# Side-chain swaps in a minibinder against a Litorimonas response regulator

The target was a response regulator from Litorimonas.

Target sequence: MSKSVLIVEDDPLIAMDMEDFFESKNYDILGPAFNVADALNLLKDNQPDCATLDYNLGKETSVPIADILYNSNVPFVFVTGRMAEIKRENDLPSAPVLTKPVHYTEILAHFD

Starting binder sequence: MRREYREFLRILFEAYREYRGPRFRRKLLEEMEENGIDVEEVSEELRQDKEGWDEVLEEFREYRRAVRRARQ

In silico complex, binder last:
Amino acid sequence: MSKSVLIVEDDPLIAMDMEDFFESKNYDILGPAFNVADALNLLKDNQPDCATLDYNLGKETSVPIADILYNSNVPFVFVTGRMAEIKRENDLPSAPVLTKPVHYTEILAHFD
Amino acid sequence: MRREYREFLRILFEAYREYRGPRFRRKLLEEMEENGIDVEEVSEELRQDKEGWDEVLEEFREYRRAVRRARQ
């Protein structure tokens, strides 16, 4: 049985590229989701084995998604363009943080 | 399917065959600009057009799988 990964990324090109990568590693893909609302709707009916979350989703952050994953014991990583933004967040669930540009193999390494 | 999405897919397929990994997105954006495609506008339309996004995504998934089979 293959593992599933939730991809939360608001750039459609990056989302498709990530999906291609994880499918090539035999993951089933949940999403991709472009925003918090879509990701939360997916999580109502599905529990992924792991997740990769872009920290900035335009006018919102992925923190509400991270809170649900953390409370469900689903491993995840944050991906951010600037580490300083995420370090200022006081109530962030503990998770690995990767800075862009990221090699997708770095993301995958955190899920093993 | 909208003409914008069809042109987007055509260039996406060409770029996918030639580029992978960190260079893929950058090269794709360059080729889109050369072909007069406003990627930000298409991306925003896809984010707001669930049916269009599903069609584009399924076309790309089918293409990716065909390319992978030919290379294996």

All structures and effects described here were predicted by a structural model, and none was verified by experiment.

## The hydrophobic patch around target P12, L13 and M16

The binder swap V56L gave a far lower predicted affinity than the starting design, which served as the initial reference. V56, in helix 4, had no steady target contact, and the mutant could not be placed reliably on the target. The contacts did not explain the loss.

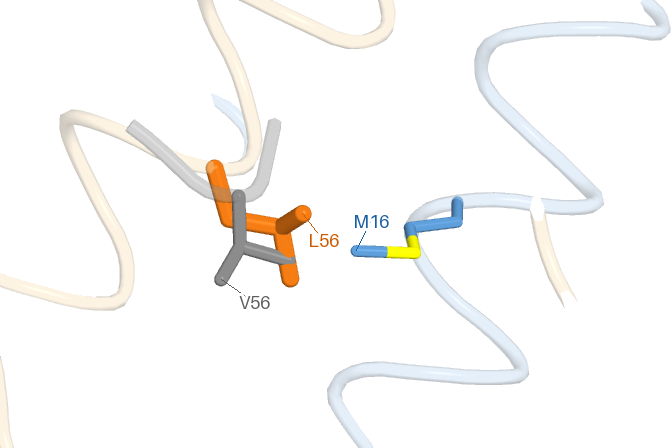
Binder swap V56L near target M16, with the old side chain in gray, the new one in orange and the target in blue. Each close-up shows one of several predicted models, with close polar atoms joined by dashes; the text counts only contacts that most of the models share.

Combining Q48R, W53Y and V56L made a much poorer predicted binder. Of the original residues, only W53 had steadily engaged the target, lying against P12, M16, P32 and F34. No dependable binding mode emerged. Since V56L alone had done similar damage, this said little about the other swaps.

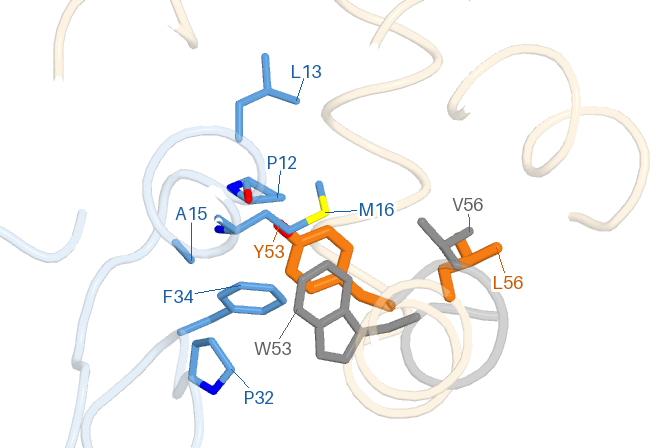
W53Y and V56L laid onto the reference pose, with target P12, L13, A15, M16, P32 and F34.

With F8Y in helix 1, predicted affinity was far lower. F8 had rested against target L13 and M16, and the mutant's position was uncertain. The added hydroxyl may have been costly to bury among nonpolar side chains.

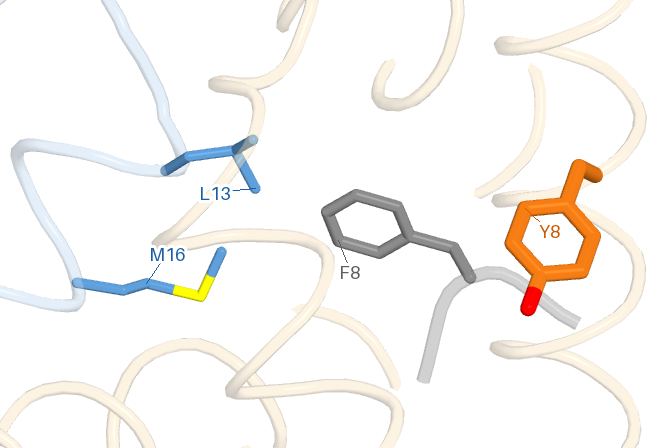
F8Y laid onto the reference pose beside target L13 and M16.

The mutant carrying V39A, S43N and L57S was a far better predicted binder and became the reference. S43 had contacted only target P12, whereas N43 also lay against L13 and hydrogen-bonded to D11 and the L13 backbone. A39 only grazed target L13, which valine had packed against, and S57 gave up leucine's faint contacts with target M16, E19 and P32. Elsewhere, binder R47 gained contact with target P12, while losses included the salt bridge from binder R25 to target D11. The new hydrogen bonds plausibly helped, but no swap was tested alone.

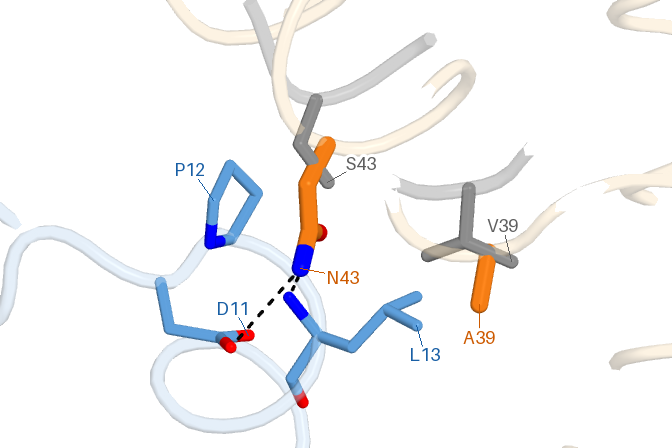
S43N and V39A with target D11, P12 and L13.

## Binder helix 4 and its neighbors

Together, Q48R, W53Y and E58R left predicted affinity essentially unchanged and were not kept. Y53 retained contact with target P12, M16, P32 and F34 and added hydrogen bonds to E19 and the M16 backbone. Positions 48 and 58 had no steady target contact before or after. The binder also shifted, taking its F8 off target L13 and M16, so gains and losses may have cancelled.

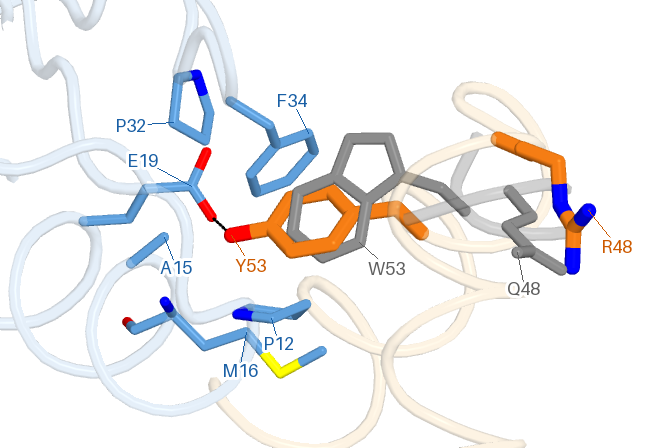
W53Y and Q48R with target P12, A15, M16, E19, P32 and F34.

On its own, E58R produced a poorer predicted binder. Neither side chain steadily touched the target, so the contacts offered no explanation. The result suggested that the other swaps in the preceding mutant had offset a cost from this one.

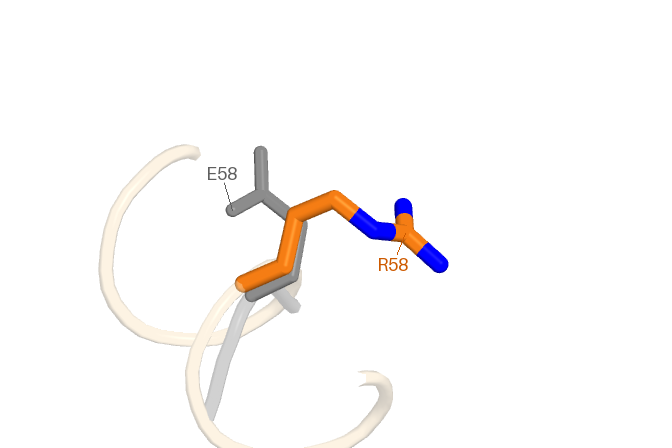
E58R, with no target residue near enough to be drawn.

When V56L was made in the current reference, predicted affinity was lower. Leucine lay against target M16, which valine had only brushed, and binder M32 reached target L13. The extra contact brought no benefit, perhaps because the larger side chain fitted poorly among the binder's own helices.

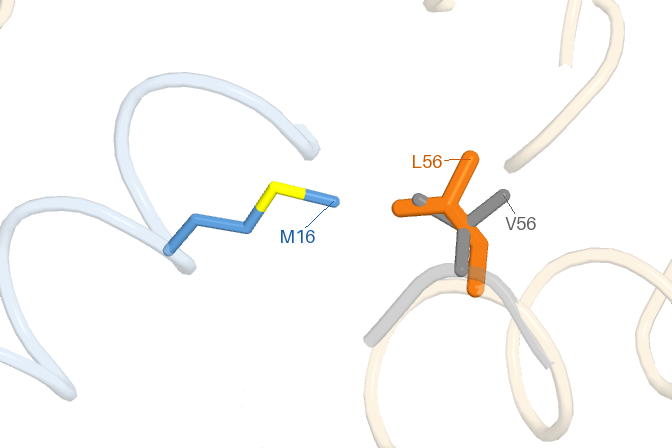
V56L beside target M16.

## Binder side chains surrounding the hydrophobic patch

L28D, in helix 2, resulted in a far poorer predicted binder. L28 had made only light contact with target L13, yet the mutant had no reliable docked position. Aspartate probably put an unpaired charge into nonpolar surroundings and may also have weakened the helix.

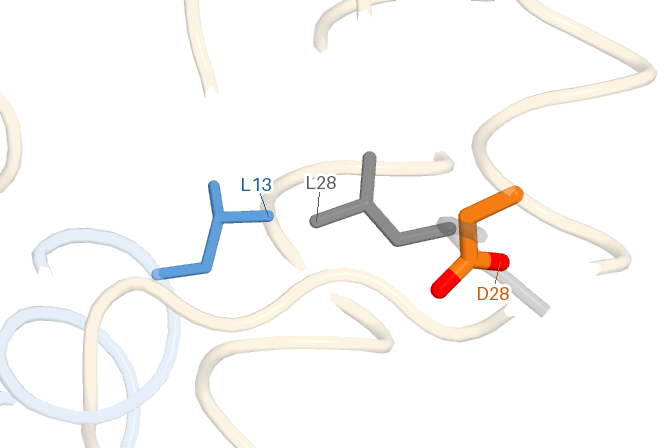
L28D laid onto the reference pose near target L13.

Predicted affinity was also far lower with F60T. The phenyl ring had pressed against target M16, which the small threonine scarcely reached. Binder R64 gained contact with that methionine and lost its salt bridges to target E19, D20 and E23. The ring therefore seemed both to cover M16 and to support the nearby charge pairs.

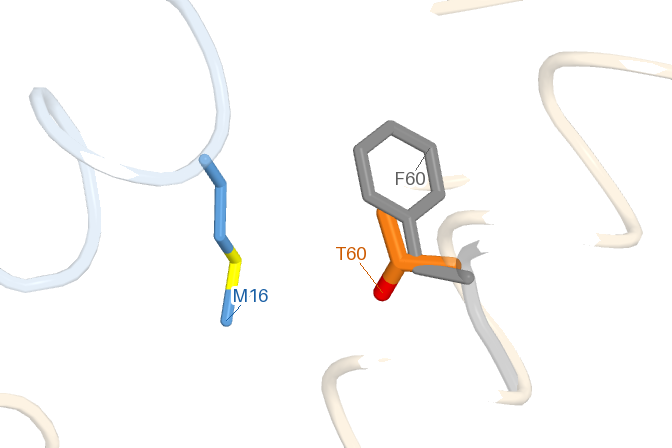
F60T beside target M16.

The helix 3 mutant L46F was a poorer predicted binder. Both side chains sat against target P12. Although some contacts were gained elsewhere, binder R47 lost its contact with target F34, suggesting that the bulkier ring disturbed its neighbor.

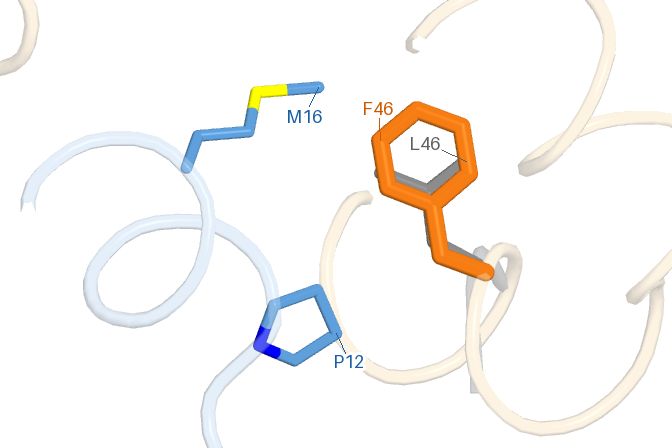
L46F with target P12 and M16.

After the swap L12F, predicted affinity was much lower. Binder L12 had skimmed target M16, but phenylalanine found no steady partner. Salt bridges from binder R64 to target E19 and from binder R65 to target E23 disappeared. The ring may have crowded the bundle and displaced helix 4.

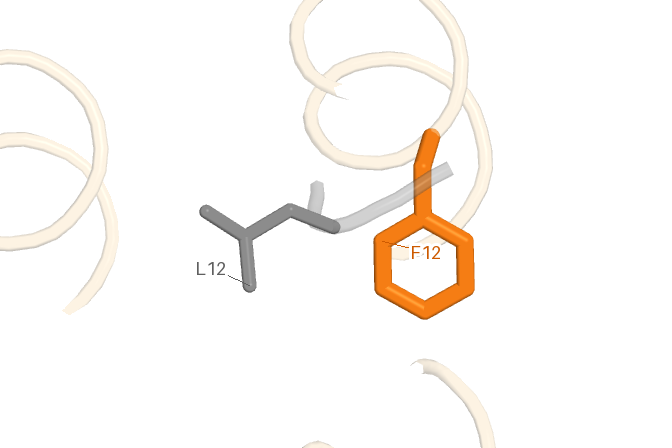
L12F with the old binder laid onto the new pose and no target residue near enough to be drawn.

## The acidic residues and target F34

Y16A gave a higher predicted affinity, and this mutant became the reference. Tyrosine had touched and hydrogen-bonded to target D20, whereas alanine had no steady target contact. New interactions joined the binder's G21 backbone to target D17, binder P22 to target P101, and binder L12 to target M16. Others were lost, including the hydrogen bond from binder N43 to the target L13 backbone. Removing the ring may have let the nearby loop settle against the target.

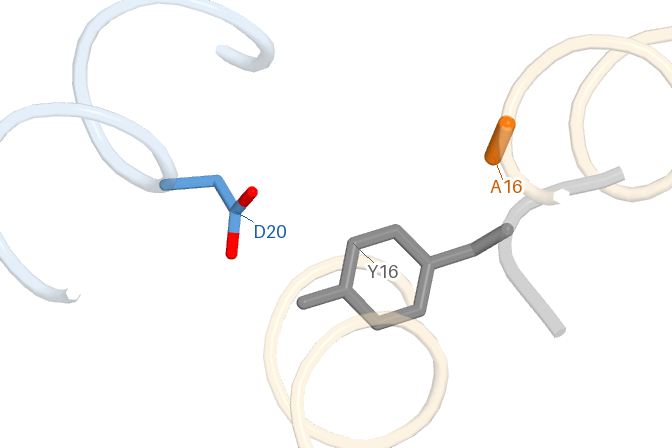
Y16A near target D20.

R47W made a far poorer predicted binder. Arginine had hydrogen-bonded to the backbone of target D10 while lying along P12 and F34, and the mutant could not be docked with confidence. A rigid indole probably could not reproduce this combination of reach and hydrogen bonding.

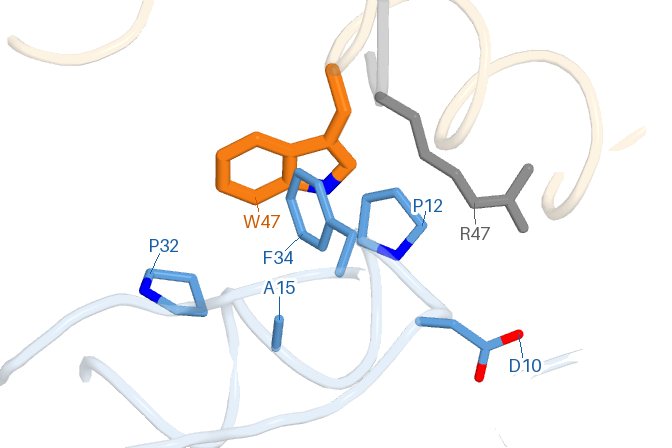
R47W laid onto the reference pose, with target D10, P12, A15, P32 and F34.

For N43P, predicted affinity was far lower. Asparagine had hydrogen-bonded to target D11 and nestled against P12 and L13, while the proline mutant's placement was unresolved. Proline cannot donate a hydrogen bond and may also have distorted helix 3.

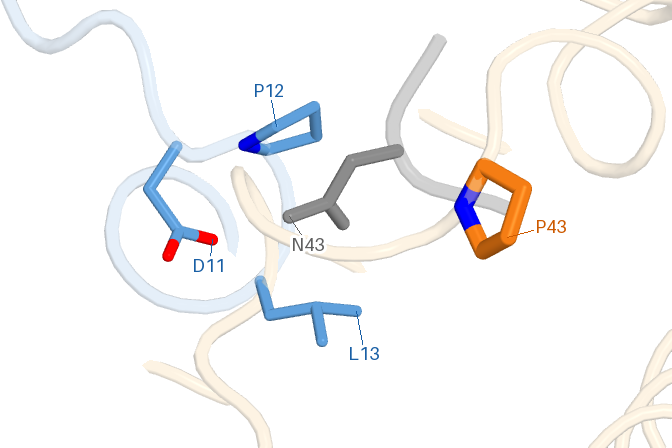
N43P laid onto the reference pose, with target D11, P12 and L13.

Made alone, W53Y yielded a better predicted binder and was carried forward. Tyrosine gave up contact with target A15, kept P12, M16, P32 and F34, and hydrogen-bonded to E19 and the M16 backbone. Binder S57 also bonded to target E19, and binder K50 met target F34. A ring tipped with a hydroxyl appeared to suit this boundary between nonpolar and acidic surface.

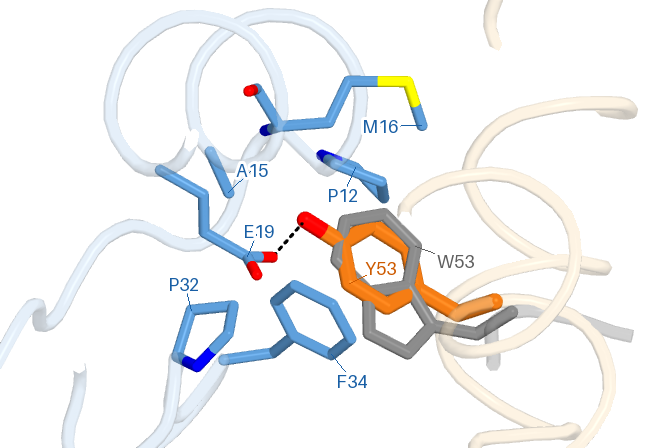
W53Y with target P12, A15, M16, E19, P32 and F34.

K50P, in helix 4, had a far lower predicted affinity than this new reference. Lysine had leaned on target F34, but proline made no steady contact. The binder shifted, separating its R47, F60 and R61 from target F34, D17 and E19, respectively. Either the lost side chain or the constrained backbone could have been responsible.

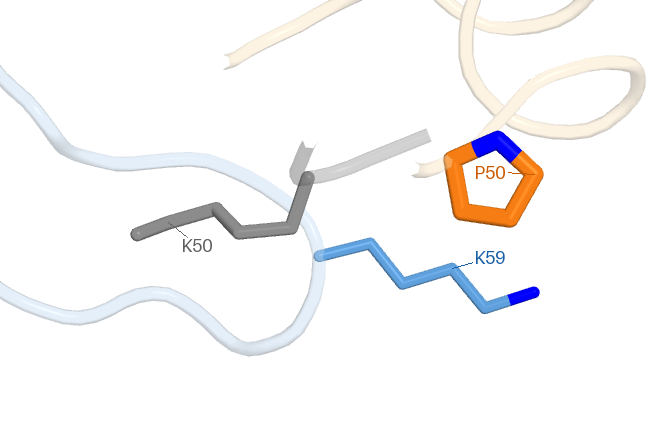
K50P with the old binder laid onto the new pose and target K59 drawn.

## The whole interface

The best design carried Y16A, V39A, S43N, W53Y and L57S. It was a far better predicted binder than the starting design, and its interface was modelled with confidence.

Final binder sequence: MRREYREFLRILFEAAREYRGPRFRRKLLEEMEENGIDAEEVNEELRQDKEGYDEVSEEFREYRRAVRRARQ

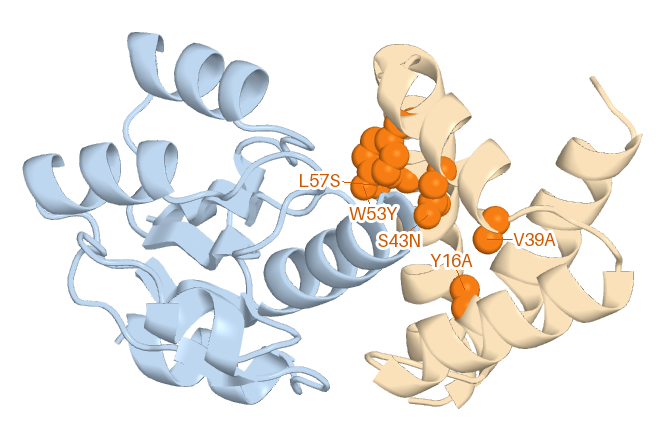
The final complex, with the target in pale blue, the binder in pale orange and the side chains that differ from the start as orange spheres.

The predictions favored a binder that covered target P12, L13 and M16 with well-fitted nonpolar side chains: phenylalanine at binder positions 8 and 60, leucine at 12, 28 and 46, and valine at 56. At the edge of this patch, they favored side chains able both to pack and to hydrogen-bond, namely binder Y53, R47 and N43, the last introduced together with the small A39 and S57. Alanine was preferred to tyrosine at position 16. Around this center, binder R25 paired with target D11, while binder R61, R64, R65 and R68 met the acidic stretch of target D17, E19, D20 and E23, although these arginines were never swapped.

The predictions disfavored extra bulk at binder positions 12, 46 and 56, tryptophan at 47, a hydroxyl at 8, a negative charge at 28, a small polar residue at 60, arginine at 58, and proline at 43 or 50.